Scientist: The surface our binder covers is mostly helical, with some adjoining loop, and belongs to prophage Lp2 protein 24 from Peptoniphilus.

The target sequence is MIHKIVIKNRLPGMNEVINKNRVNKFAGARLKKETTEMIAWNIKAQMNGKIKNQIDITFKWHCKDKRRDKDNIMSAQKFIFDGLQMAGIIKNDGWNEVRNISHEFLMSGTEMVEIYMQEV

The starting design, an 84-residue minibinder, is SPFESLLRALKQNLGFTQKQIEGTFADKHSDEKLKSMIKIIIKAMTENKKAKFMREAKSEADKKLFLEVLAEVEEEMAAEEASN

Predicted structure:
């Protein structure tokens, strides 16, 4: 079974977290909390239930420009895994729950991410 | 605030626990921030989930505000589509 979630927002990457931490340590923590919550809201707004089987997950990152390096863009996967756990979709993100992770990048004129979860 | 009431009702309707809902309000938020959070949720909701909220919400004030913010979201999405 395959599940799809769309997040129609630009997600902060690790560089944004680092920059917030330079302001103060609470600013970075706040960014992480708010980002994780927003992702969990998106998940609960678009799907029901839990995924009990191991998944292969694909992130399709839509970009407006090439200003951010791909490693920074994809680092937001950490918040998506945290959001999936907060929304109760997966129990945790260990070897038993997540098999393969793939990242795809395309120029589509918008900042968003499509998240595909294929039950193994 | 009416936005706080609506955001609580939305999160409860979507199946968040009371502890998770209270975590969102641990910091005080301006009405502007609360409305932006509500818009994020509404933009993400499927039509079935919007219908479910309207059927299950108990506060007429919450339902009225939901529809007002929904209309704003629809206008914003239409404007974004036209400019792209």
């Amino acid at each position: 079974m395959i599940h799809k979630i769309v997040i129609k927002n630009r997600l902060p990457g690790m560089n944004e977290v680092i920059n917030k931490n330079r302001v103060n340590k609470f600013a970075g923590a706040r960014l992480k909390k708010e980002t994780t919550e927003m992702i969990a809201w998106n998940i609960k707004a678009q799907m029901n239930g839990k995924i009990k089987n191991q998944i292969d997950i694909t992130f399709k990152w839509h970009c407006k420009d090439k200003r951010r390096d791909k490693d920074n863009i994809m680092s937001a996967q950490k918040f998506i895994f945290d959001g999936l756990q907060m929304a109760g979709i997966i129990k945790n993100d260990g070897w038993n729950e997540v098999r393969n992770i793939s990242h795809e990048f395309l120029m589509s004129g918008t900042e968003m991410v499509e998240i595909y979860m294929q039950e193994v | 605030s009416p936005f706080e009431s609506l955001l609580r009702a939305l999160k409860q309707n979507l199946g968040f626990t009371q502890k998770q809902i209270e975590g969102t309000f641990a910091d005080k938020h301006s009405d502007e921030k609360l409305k932006s959070m509500i818009k994020i949720i509404i933009k993400a909701m499927t039509e079935n989930k919007k219908a479910k909220f309207m059927r299950e919400a108990k506060s007429e004030a919450d339902k009225k505000l939901f529809l007002e913010v929904l209309a704003e979201v629809e206008e914003e999405m239409a404007a974004e589509e036209a400019s792209n």

Colleague: Every structure and outcome here comes from computation, with nothing measured experimentally. Each mutant is made from, and compared with, the best design so far, which we call the reference.

Scientist: I need a binder at least as good as the reference. Does histidine in place of Gln20 clear that bar?

Colleague: No, it is predicted to fall far short. Gln20, in the binder's second helix, hydrogen-bonds to the backbone of target Met86. Histidine rests against that residue without making the bond, perhaps because its ring cannot place a donor where the flexible glutamine does.

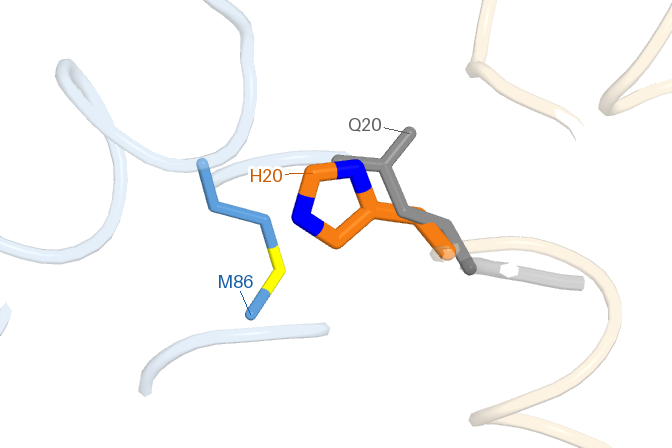
Histidine (orange) in place of binder Gln20 (gray), with target Met86 in blue. Throughout, dashed lines are the polar contacts of just the one model drawn; the text goes by what most predictions agree on, which may be fewer bonds.

Scientist: Does binding rise with valine in place of Thr24?

Colleague: No, predicted binding falls sharply. Thr24, also in helix 2, only grazes target Glu37 and Trp41, and valine keeps no lasting contact. The backbone hydrogen bond from binder Gly23 to target Lys33 disappears too, suggesting that threonine helps position this stretch.

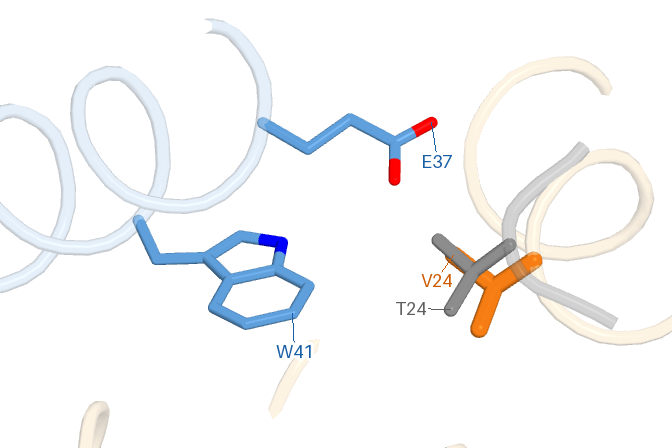
Valine in place of binder Thr24, with target Glu37 and Trp41.

Scientist: What would you anticipate from isoleucine in place of Thr46?

Colleague: A large decline in computed binding. This binder loop residue makes a backbone-to-backbone hydrogen bond with target Ala45 and lies against target Gln46. The mutant cannot be placed reliably on the target, so its contacts offer no explanation.

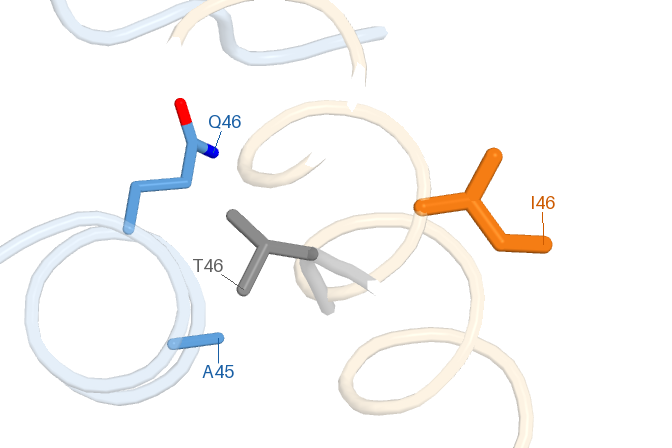
Isoleucine in place of binder Thr46, with target Ala45 and Gln46.

Scientist: Does asparagine in place of Lys49 lose or gain affinity?

Colleague: It loses a great deal of predicted affinity. From helix 4, Lys49 reaches across target Ala45 and hydrogen-bonds to the target's Asn48 and the backbone of its Lys44 and Met47. The mutant's placement is uncertain, but asparagine is probably too short for that job.

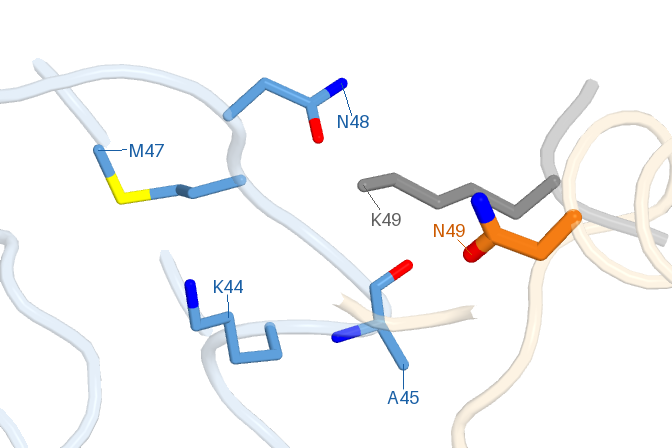
Asparagine in place of binder Lys49, with target Lys44, Ala45, Met47 and Asn48.

Scientist: If we put glutamate in place of Leu14, do we lose affinity?

Colleague: Yes, modelled affinity falls steeply. Leu14, in helix 1, leans on target Lys44, presumably along the hydrocarbon part of that side chain. Glutamate might seem a natural partner for lysine, yet no dependable bound arrangement emerges.

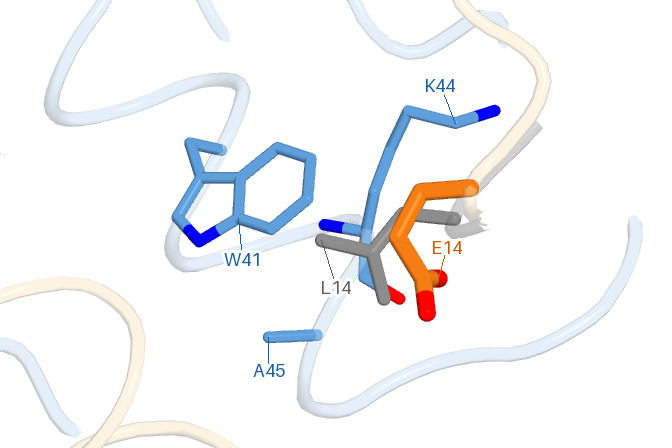
Glutamate in place of binder Leu14, with target Trp41, Lys44 and Ala45.

Scientist: Is phenylalanine in place of Leu14 at least as good as the reference?

Colleague: No, it is predicted to be far worse, again with no trustworthy placement. Since both a charged and an aromatic replacement fare badly, I infer that leucine's size and shape matter beside target Lys44, and that being hydrophobic is not enough.

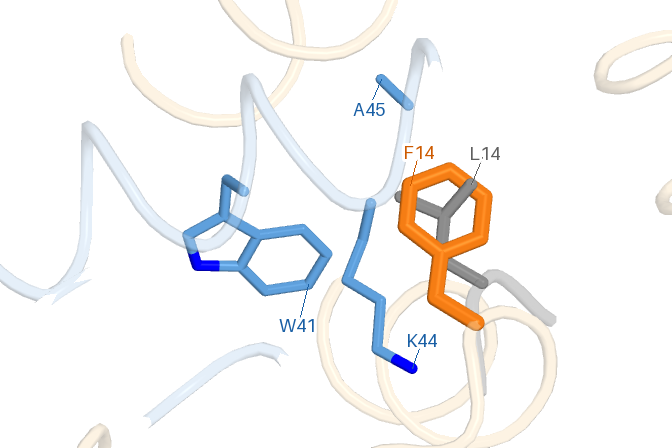
Phenylalanine in place of binder Leu14, with target Trp41, Lys44 and Ala45.

Scientist: Tell me whether binding rises with methionine in place of Lys49.

Colleague: No, computed binding drops heavily, and how the mutant sits is unresolved. Methionine has much of lysine's reach but no amino group to donate hydrogen bonds to the target. Taken with the asparagine result, this suggests the position needs both length and a donor tip.

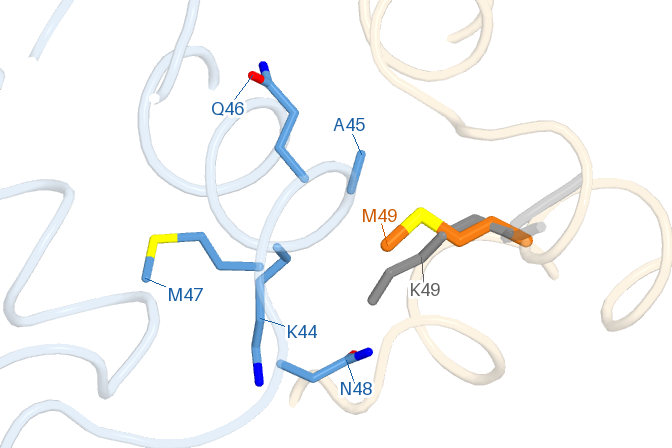
Methionine in place of binder Lys49, with target Lys44 through Asn48.

Scientist: What do you expect from glycine in place of Ala44?

Colleague: A large predicted decline. Ala44, in binder helix 3, sits against target Asn42. Glycine removes the methyl group and tends to loosen helices. Either could matter, but the modelled complex is too uncertain to say.

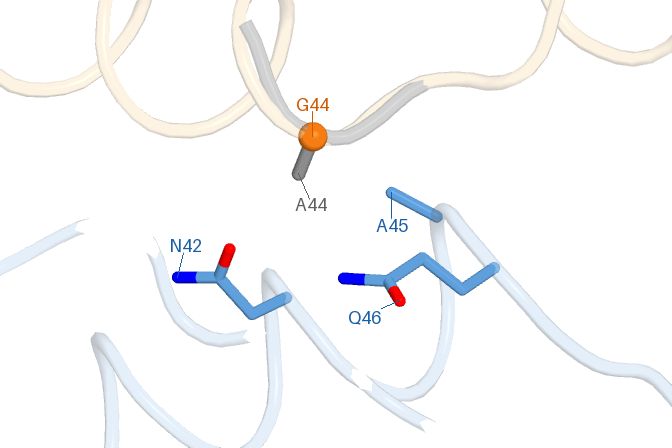
Glycine in place of binder Ala44, with target Asn42, Ala45 and Gln46.

Scientist: And does valine in place of Ala44 gain affinity or lose it?

Colleague: It is predicted to lose a lot. Valine still meets target Asn42 and also reaches target Lys8 and Gln46, while binder Leu14 picks up target Ala45. The added contacts don't explain the loss, though the glycine and valine results together suggest a space sized for alanine.

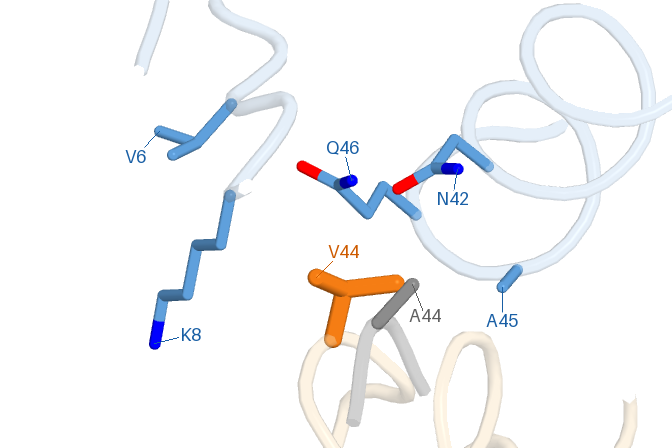
Valine in place of binder Ala44, with target Val6, Lys8, Asn42, Ala45 and Gln46.

Scientist: Does leucine in place of the binder's Lys33 cost us affinity?

Colleague: Yes, expected affinity falls a long way. This helix 3 lysine forms a salt bridge with target Glu34, whereas uncharged leucine finds no stable partner. Binder Gly23 also loses its backbone bond to the target's own Lys33, so the charge pair may steady that end of the interface.

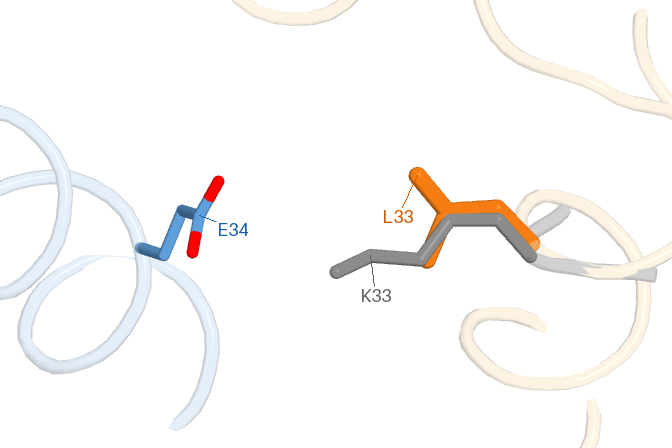
Leucine in place of binder Lys33, with target Glu34.

Scientist: Does asparagine in place of Ile40 measure up to the reference?

Colleague: Yes, and it is predicted to surpass it. Ile40, in helix 3, rests on target Met38. Asparagine keeps that contact and adds hydrogen bonds to target Asn9, Trp41 and Asn42. Its amide seems to satisfy polar groups that isoleucine cannot. This mutant becomes the reference, and Asn40 is carried forward.

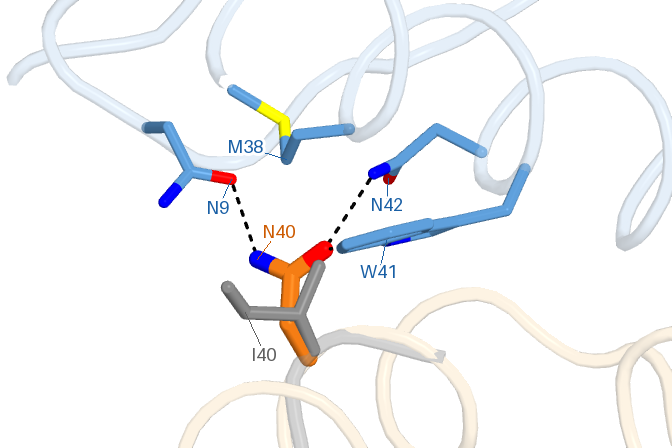
Asparagine in place of binder Ile40, with target Asn9, Met38, Trp41 and Asn42.

Scientist: From there, does binding rise with glutamate in place of the binder's Asn48?

Colleague: No, it falls sharply in the prediction. Neither side chain at this helix 4 position touches the target consistently, so the contacts leave the result unexplained.

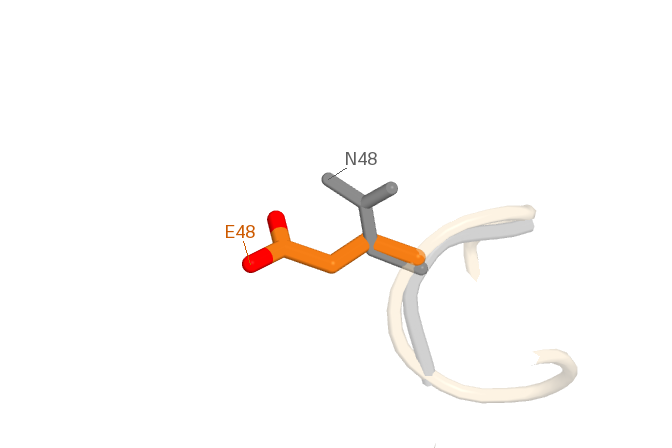
Glutamate in place of binder Asn48, with no target residue near enough to be drawn.

Scientist: What outcome would you anticipate for alanine in place of Met37?

Colleague: A steep decline in modelled binding. Both residues contact target Trp41 from helix 3, but with alanine, binder Asn40 loses its hydrogen bonds to target Trp41 and Asn42. Methionine's longer side chain may hold these surfaces in a geometry that suits those bonds.

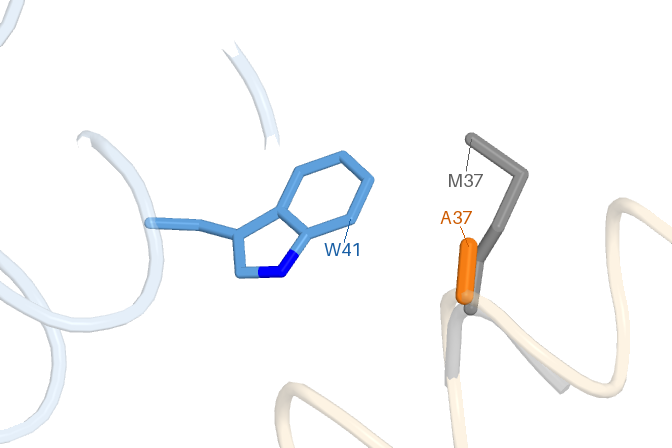
Alanine in place of binder Met37, with target Trp41.

Scientist: With Asn40 in the binder, does isoleucine in place of Thr46 lose or gain affinity?

Colleague: It again loses heavily in predicted affinity. The backbone bond to target Ala45 survives, isoleucine meets target Gln46, and binder Lys49 gains a bond to the backbone of target Met47. However, binder Lys33 loses its salt bridge to target Glu34, and binder Asn40 its bonds to target Asn9 and Trp41. The loop mutation may shift how helix 3 sits.

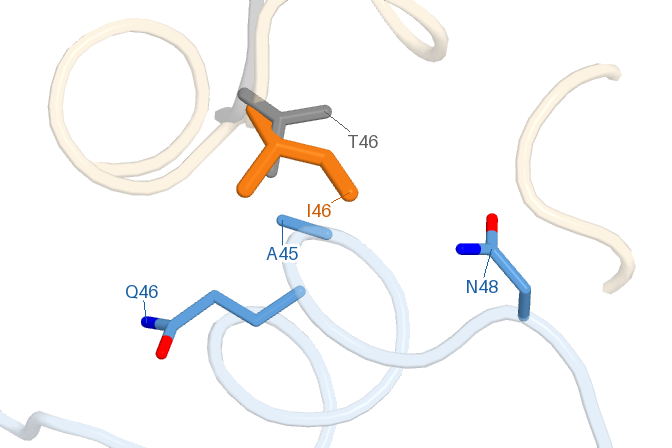
Isoleucine in place of binder Thr46, with target Ala45, Gln46 and Asn48.

Scientist: If we put valine in place of Thr24 in this reference, do we lose affinity?

Colleague: Yes, computed affinity falls. Here Thr24 hydrogen-bonds to target Glu37, which valine merely brushes. Valine is similar in shape but has a methyl where threonine has a hydroxyl, so that hydroxyl is the likely asset.

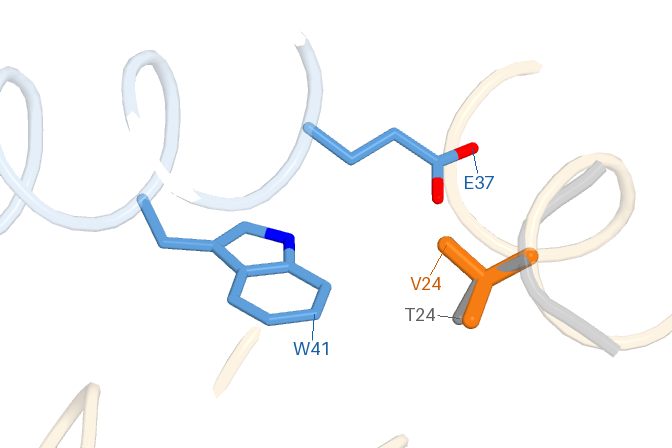
Valine in place of binder Thr24, with target Glu37 and Trp41.

Scientist: Does leucine in place of Lys11 clear the bar set by the reference?

Colleague: Yes, it is predicted to exceed it. In the reference, Lys11 of helix 1 hardly reaches target Trp41, whereas leucine settles against it, plausibly a better partner for the aromatic ring. Binder Phe16 and Gln20 gain close contact with target Met86, and binder Thr24 with target Trp41, although binder Asn40 loses its bond to that tryptophan. The mutation is kept.

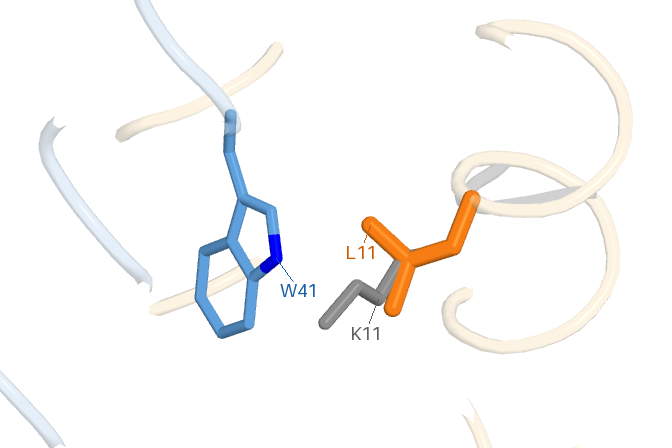
Leucine in place of binder Lys11, with target Trp41.

Scientist: Which design is best overall?

Colleague: The one with asparagine in place of Ile40 and leucine in place of Lys11. It is predicted to be far better than the start, and its interface is modelled with confidence.

Its sequence is SPFESLLRALLQNLGFTQKQIEGTFADKHSDEKLKSMIKNIIKAMTENKKAKFMREAKSEADKKLFLEVLAEVEEEMAAEEASN

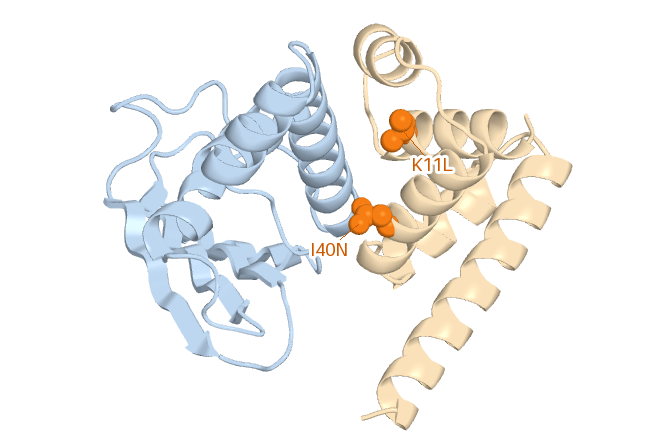
The whole final complex, target pale blue and binder pale orange, with binder Leu11 and Asn40 as orange spheres.

Scientist: So what does this target want from a binder?

Colleague: The predictions favor hydrophobic cover for target Trp41, supplied by binder Leu11, Phe16, Met37 and Ile41, with binder Leu14 against target Lys44. Beside that patch, they favor an amide at binder position 40, bonding to target Asn9 and Asn42, and a small alanine at binder position 44.

Around the edges they favor specific polar pairs, naming the binder first: Gln20 with the Met86 backbone, Thr24 with Glu37, Lys33 with Glu34, and Lys49 with Asn48 and the Lys44 backbone. Threonine is preferred over isoleucine at binder position 46, where the backbone pairs with target Ala45.

They argue against trading those polar side chains for hydrocarbon, shortening binder Met37 or Lys49, resizing binder Ala44, making binder Leu14 acidic or aromatic, and putting glutamate at binder position 48. Extra contacts alone do not guarantee better predicted binding.